The binder covers a patch of LptE from Thiomicrorhabdus sediminis made up of one helix, the neighbouring strands and a loop, where hydrophobic side chains lie among charged and polar ones.

Target sequence: MVIISGLKTIKYGFSNRWLSAALAALLLTQISACGFQLRGSQAIGAMPFAQAQLELAPGVNALIADATASQLEQAGVELVQESAWVITLTATQVQVSQTSTNGLGDAASELIKMTQGYRVTQKTGSTDQPPAIKQAAVSASRDRRIDQNAMLAGDAELQQIKLDMADELAQKLVYRLSRSFAEPE

Starting binder, a 65-residue minibinder with two helices: SELLQMMMEHLRMQMMFLREQERRIRENSPPGDPEANEMIRMIQMMQRMVLMNFMMVRKEYLESQ

This is the structural model for those sequences.
Amino acid sequence: MVIISGLKTIKYGFSNRWLSAALAALLLTQISACGFQLRGSQAIGAMPFAQAQLELAPGVNALIADATASQLEQAGVELVQESAWVITLTATQVQVSQTSTNGLGDAASELIKMTQGYRVTQKTGSTDQPPAIKQAAVSASRDRRIDQNAMLAGDAELQQIKLDMADELAQKLVYRLSRSFAEPE
Amino acid sequence: SELLQMMMEHLRMQMMFLREQERRIRENSPPGDPEANEMIRMIQMMQRMVLMNFMMVRKEYLESQ
Repeated sequence: MVIISGLKTIKYGFSNRWLSAALAALLLTQISACGFQLRGSQAIGAMPFAQAQLELAPGVNALIADATASQLEQAGVELVQESAWVITLTATQVQVSQTSTNGLGDAASELIKMTQGYRVTQKTGSTDQPPAIKQAAVSASRDRRIDQNAMLAGDAELQQIKLDMADELAQKLVYRLSRSFAEPE
Repeated sequence: SELLQMMMEHLRMQMMFLREQERRIRENSPPGDPEANEMIRMIQMMQRMVLMNFMMVRKEYLESQ
């Protein structure tokens, strides 16, 4: 009988706490949505175009291409098939270096570096080959330890590193684009 | 490439086999058995060679992406 009375008291306390928790969760959801939108709005204000064509040269990493397209659209650039503004991604370069060895000469850590070049051109009416308005590259790197557990985990850790690097490269690329056109000539 | 991924998977399977063999020796041997310890040292040397080969194949795979 005492246990049953204690359960009723807990239920009343849970109802008040659940109401407070539900309101807090709703407020946290609203704050997150507003913060994300504000970042995208700032990027839009710096670009001279609302529409662009995204071209991929042979050898562009697919994860970087997808992340770049997604972040351009989040920044307010509509990707279309034909536009006066063309953003071209050049072949992705990947370098892997050993950064440490153990006492037996075996590699114990490595550095993975990705470099992604891009070019922006503006088609001017009658010209067939307009010059690049902006050409640059962005890079990202990850240092990781290599051990038997990393070997046995299959490709999951490596795939996550590649996804994270692709997102970082895309962020740097979009930021560089917004900054490149905000500066006076 | 597909070939490099197949080679990495084969090397992972070799490592799993070698780790299982080390585990079985440790469980089926009395502590400090010198014959078991020598077998474990040999298995650990083979594990290091497998890891070295995996690192070389993995480097080639990442640079080909």

Nothing here comes from an assay: all structures and effects on binding are computed. Substitutions are always in the binder, and each mutant is compared with its parent, the best design so far.

### Phe54Tyr and Lys59Ile

Predicted binding for the Phe54Tyr, Lys59Ile mutant is stronger than for the starting design, so it becomes the parent. Both substitutions are in helix 2. Tyr54 rests on the target's Met151, as Phe did. Ile59 gives up lysine's hydrogen bond to the backbone of target Val96, but lies against Val96 and Gln98. A branched hydrocarbon plausibly suits that strand, though neither substitution can be credited alone.

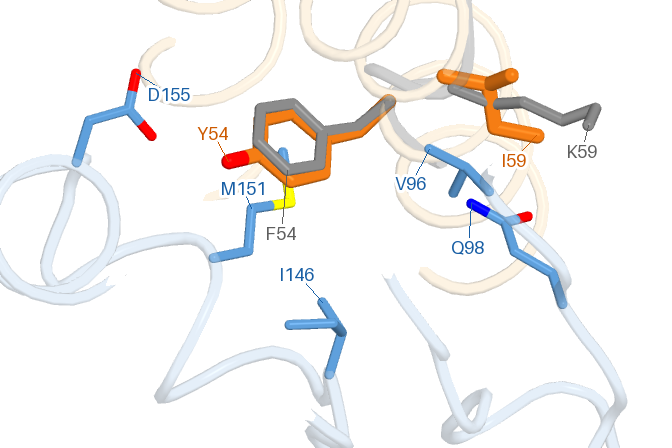
Phe54Tyr and Lys59Ile near target Val96, Gln98 and Met151, with old side chains gray, new ones orange and target residues blue. In every panel, a dashed line is a polar contact in that particular model; some don't hold up in repeat predictions, and the text doesn't count them.

### Phe17Tyr

Phe17Tyr leaves the modelled grip about as it was, and the parent stays. Neither ring at this helix 1 position makes lasting contact with the target, so the added hydroxyl has no partner there.

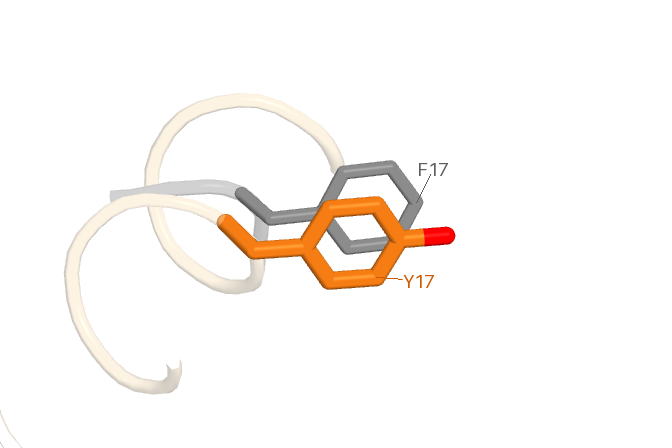
Phe17Tyr, with no target residue close enough to draw.

### Arg58Glu

Arg58Glu is predicted to destabilize the complex severely, leaving no reliable binding mode. In the parent, Arg58 on helix 2 forms salt bridges with the target's Glu110 and Asp155, despite sitting near target Arg144. Reversing the charge probably turns those attractions into repulsion.

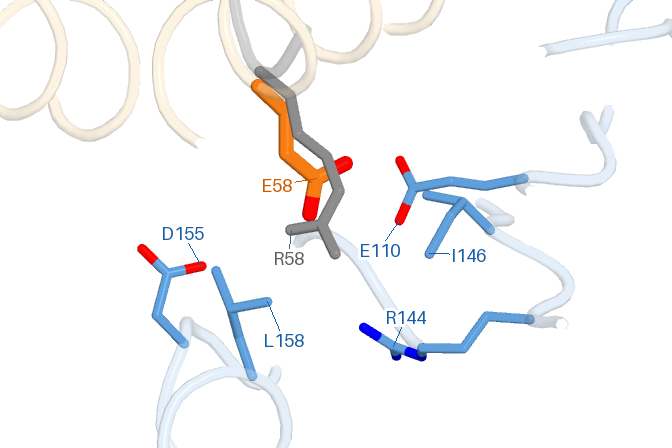
Arg58Glu laid onto the parent's pose, near target Glu110, Arg144 and Asp155.

### Arg58Lys

For Arg58Lys, computed binding is about level with the parent, which is retained. Lysine keeps the salt bridge to target Glu110 and touches Leu158, but loses the bridge to Asp155. A positive charge near Glu110 therefore seems to matter more than arginine's particular shape.

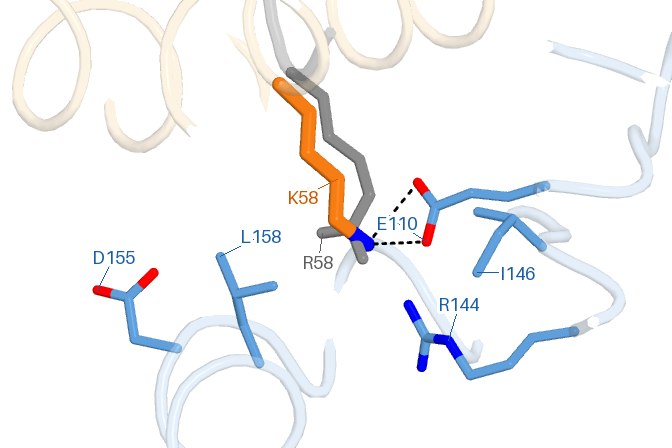
Arg58Lys among target Glu110, Arg144, Asp155 and Leu158.

### Glu63Thr

With Glu63Thr, the predicted hold hardly changes, and the substitution is not kept. Glu63, near the end of helix 2, leans on target Val96 and hydrogen-bonds to its backbone. The shorter threonine only grazes Val96, suggesting that these contacts contribute little.

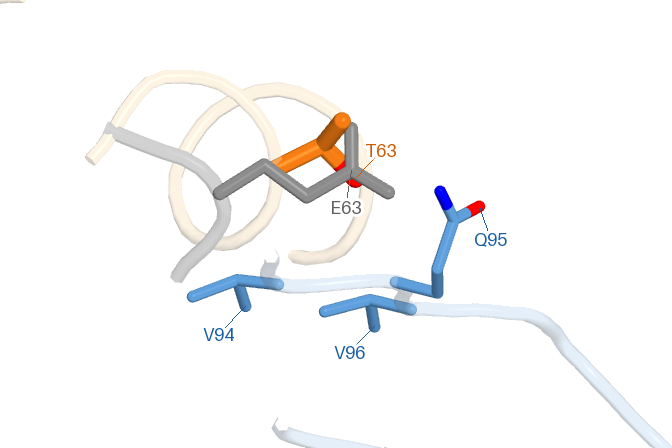
Glu63Thr beside target Val94, Gln95 and Val96.

### Leu51Val and Glu63Leu

Together, Leu51Val and Glu63Leu greatly destabilize the modelled complex. Leu51, midway along helix 2, touches the target's Asp106, Asp147 and Met151. Valine keeps Asp106 and picks up Gln148, but loses the other two. Leu63 still meets target Val96, without the hydrogen bond. Since Glu63Thr shed that bond harmlessly, the smaller residue at 51 is the likelier cause, although it is not tested alone.

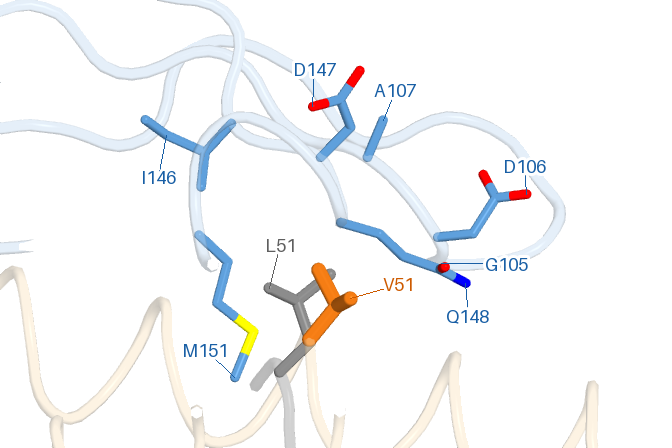
Leu51Val near target Asp106, Asp147, Gln148 and Met151.

### Met55Gln

The Met55Gln mutant is expected to bind about as well as the parent, and does not replace it. Met55 on helix 2 lies against the target's Gln98, Ala108 and Ile146. Glutamine retains only Ile146 but adds a hydrogen bond to its backbone, which may offset the lost packing.

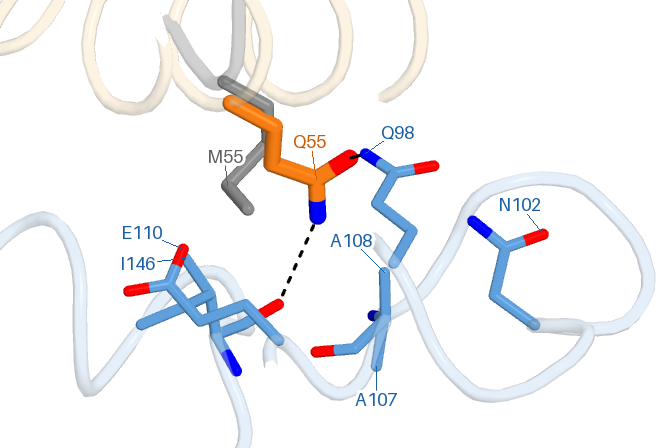
Met55Gln near target Gln98, Ala108 and Ile146.

### Arg19Lys

Arg19Lys tightens the predicted grip and is carried forward. Arg19 on helix 1 hydrogen-bonds to target Asn149 and touches Leu152. Lysine keeps the Leu152 contact, but lies along Gln148 and bonds to it instead, while the binder's Gln47 loses its own bond to Gln148. The charge is unchanged, so the gain may come from a better fit of the slimmer side chain.

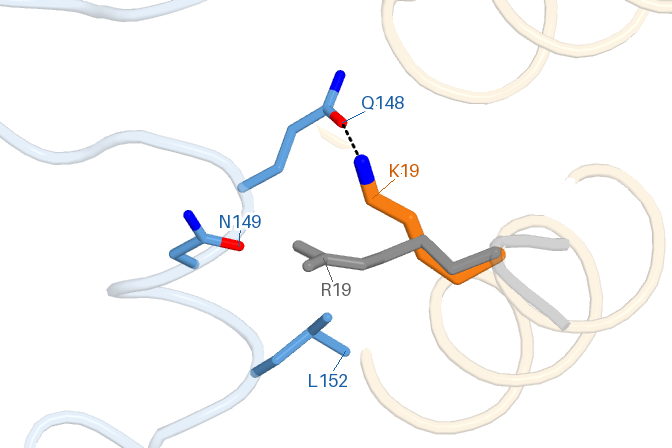
Arg19Lys beside target Gln148, Asn149 and Leu152.

### Met15Val

Met15Val strongly destabilizes the computed complex, and no dependable docking emerges. Met15 reaches from helix 1 to Gln148, Met151 and Leu152 on the target's helix. Valine is also hydrophobic, but probably too short to span that surface, and its branching is less favorable in a helix.

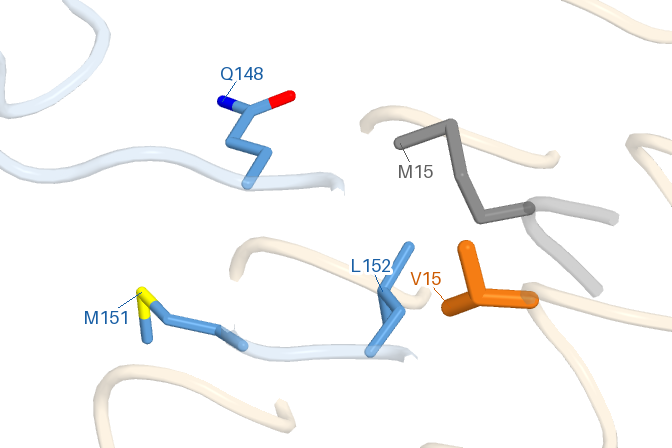
Met15Val facing target Gln148, Met151 and Leu152.

### Gln65Ile

Predicted affinity for Gln65Ile is lower than for the parent. The binder's last residue, Gln65, hydrogen-bonds to target Lys162. Isoleucine touches that lysine but cannot accept a hydrogen bond, which likely accounts for the loss.

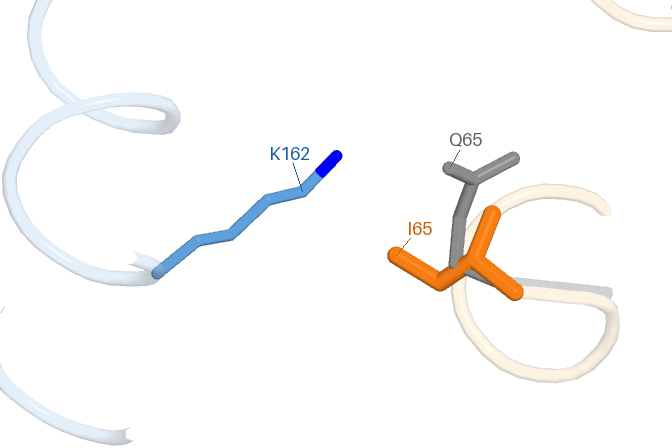
Gln65Ile next to target Lys162.

### Arg58Phe

Arg58Phe loosens the modelled grip drastically, and the binder finds no convincing placement. An aromatic ring cannot replace arginine's salt bridges to the target's Glu110 and Asp155. With lysine tolerated and glutamate not, this points to a need for positive charge.

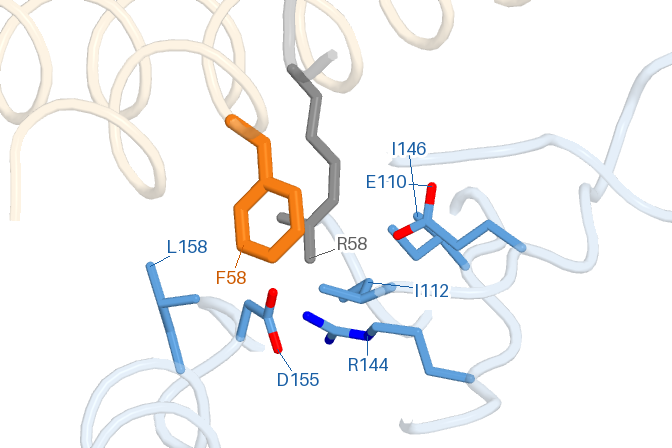
Arg58Phe among target Glu110, Arg144, Asp155 and Leu158.

### Leu51Phe

Leu51Phe is predicted to stabilize the complex, and this mutant becomes the parent. The ring keeps leucine's contacts with target Asp106 and Asp147, gives up Met151, and adds Gly105, Ala107, Ile146 and Gln148. It seems to fill the space between the target's loop and the start of its helix more fully, consistent with the poor showing of the Val51 double mutant.

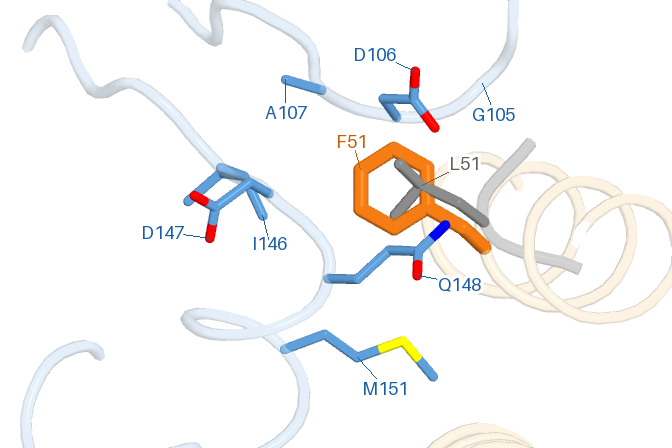
Leu51Phe between target Gly105, Asp106 and Ala107 and target Ile146, Asp147 and Gln148.

### Gln47Leu

Computed binding for Gln47Leu falls far below the parent's, with no trustworthy bound arrangement. Gln47 on helix 2 only brushes target Gln148 in the parent, so its contacts do not explain a loss this large.

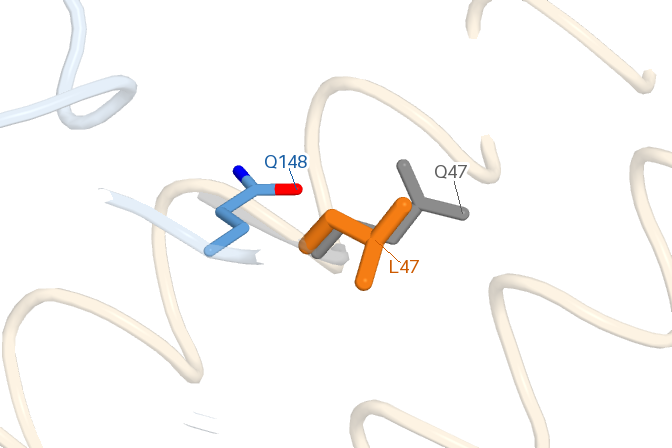
Gln47Leu laid onto the parent's pose, near target Gln148.

### Arg12Trp

Arg12Trp greatly weakens the predicted hold, leaving the binder's position uncertain. Arg12 on helix 1 runs across the target's Met151 and Leu152 and forms a salt bridge with Asp155. Tryptophan removes that charge, and its rigid bulk may also crowd the target's helix.

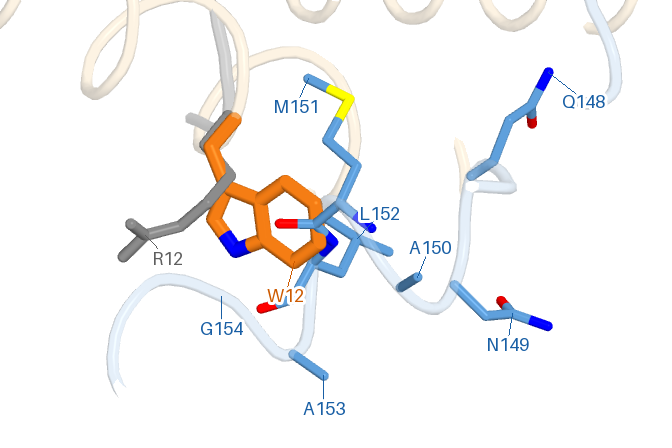
Arg12Trp laid onto the parent's pose, near target Met151, Leu152 and Gly154.

### Arg48Gln

Arg48Gln leaves the modelled complex about as stable as before, so the parent stands. Arg48 on helix 2 lies over target Leu104 and Gly105 and forms a salt bridge with Asp106. Glutamine loses Leu104, keeps Gly105 and hydrogen-bonds to Asp106, so a neutral polar partner appears sufficient here.

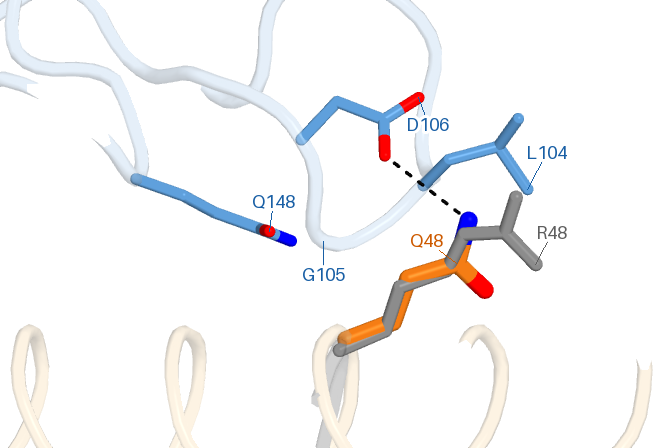
Arg48Gln beside target Leu104, Gly105 and Asp106.

### Arg12Ile and Met15Gln

The Arg12Ile, Met15Gln mutant is expected to bind far more weakly than the parent. Ile12 still touches the target's Met151, Leu152 and Asp155, but the salt bridge is gone. Gln15 hydrogen-bonds to target Gln148 and keeps Met151, while losing Leu152. Either loss could be responsible, since both positions also fare badly when changed alone to other residues.

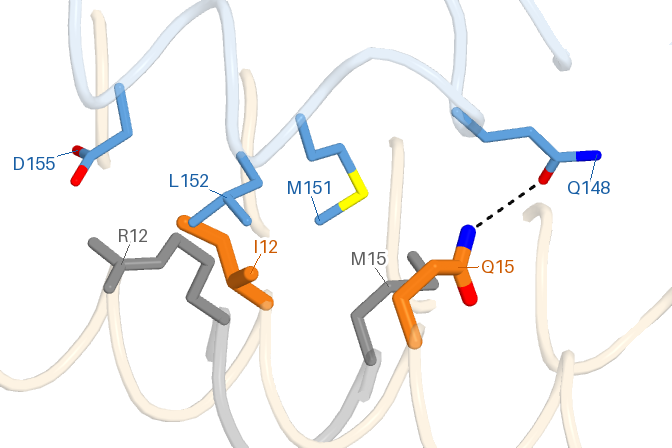
Arg12Ile and Met15Gln facing target Gln148, Met151, Leu152 and Asp155.

### The best design and what the target wants

The best design carries Arg19Lys, Leu51Phe, Phe54Tyr and Lys59Ile. It is predicted to bind far better than the start, with a confidently modelled interface.

Final sequence: SELLQMMMEHLRMQMMFLKEQERRIRENSPPGDPEANEMIRMIQMMQRMVFMNYMMVRIEYLESQ

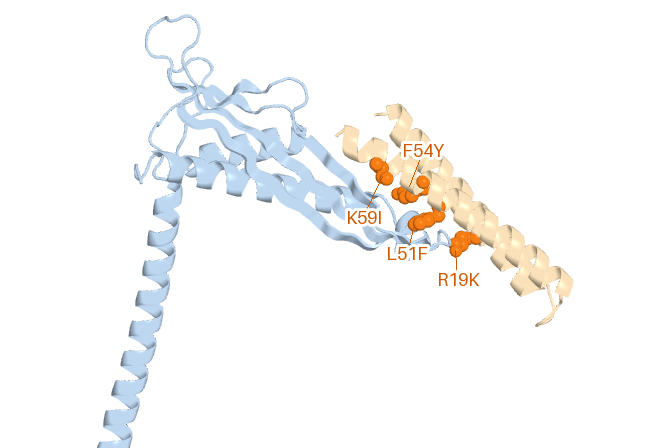
The whole final complex, with the target pale blue, the binder pale orange and the changed side chains as orange spheres.

On binder helix 1, the predictions favor arginine at 12, paired with target Asp155, and a long, flexible hydrophobic residue at 15, covering target Met151 and Leu152. Lysine is preferred to arginine at 19, where it meets target Gln148.

On helix 2, they favor an aromatic ring at 51, between the target's loop and helix, and arginine or lysine at 58, facing target Glu110. Tyr54 on target Met151 and Ile59 on target Val96 and Gln98 are supported only as a pair. Gln47 is worth keeping, for unclear reasons, as is a hydrogen-bond acceptor at 65 for target Lys162. Positions 17, 48, 55 and 63 each tolerate the single substitution tried.

The predictions argue against removing the positive charge at 12 or 58, shortening the side chain at 15 and probably at 51, and replacing the glutamines at 47 or 65 with hydrophobic residues.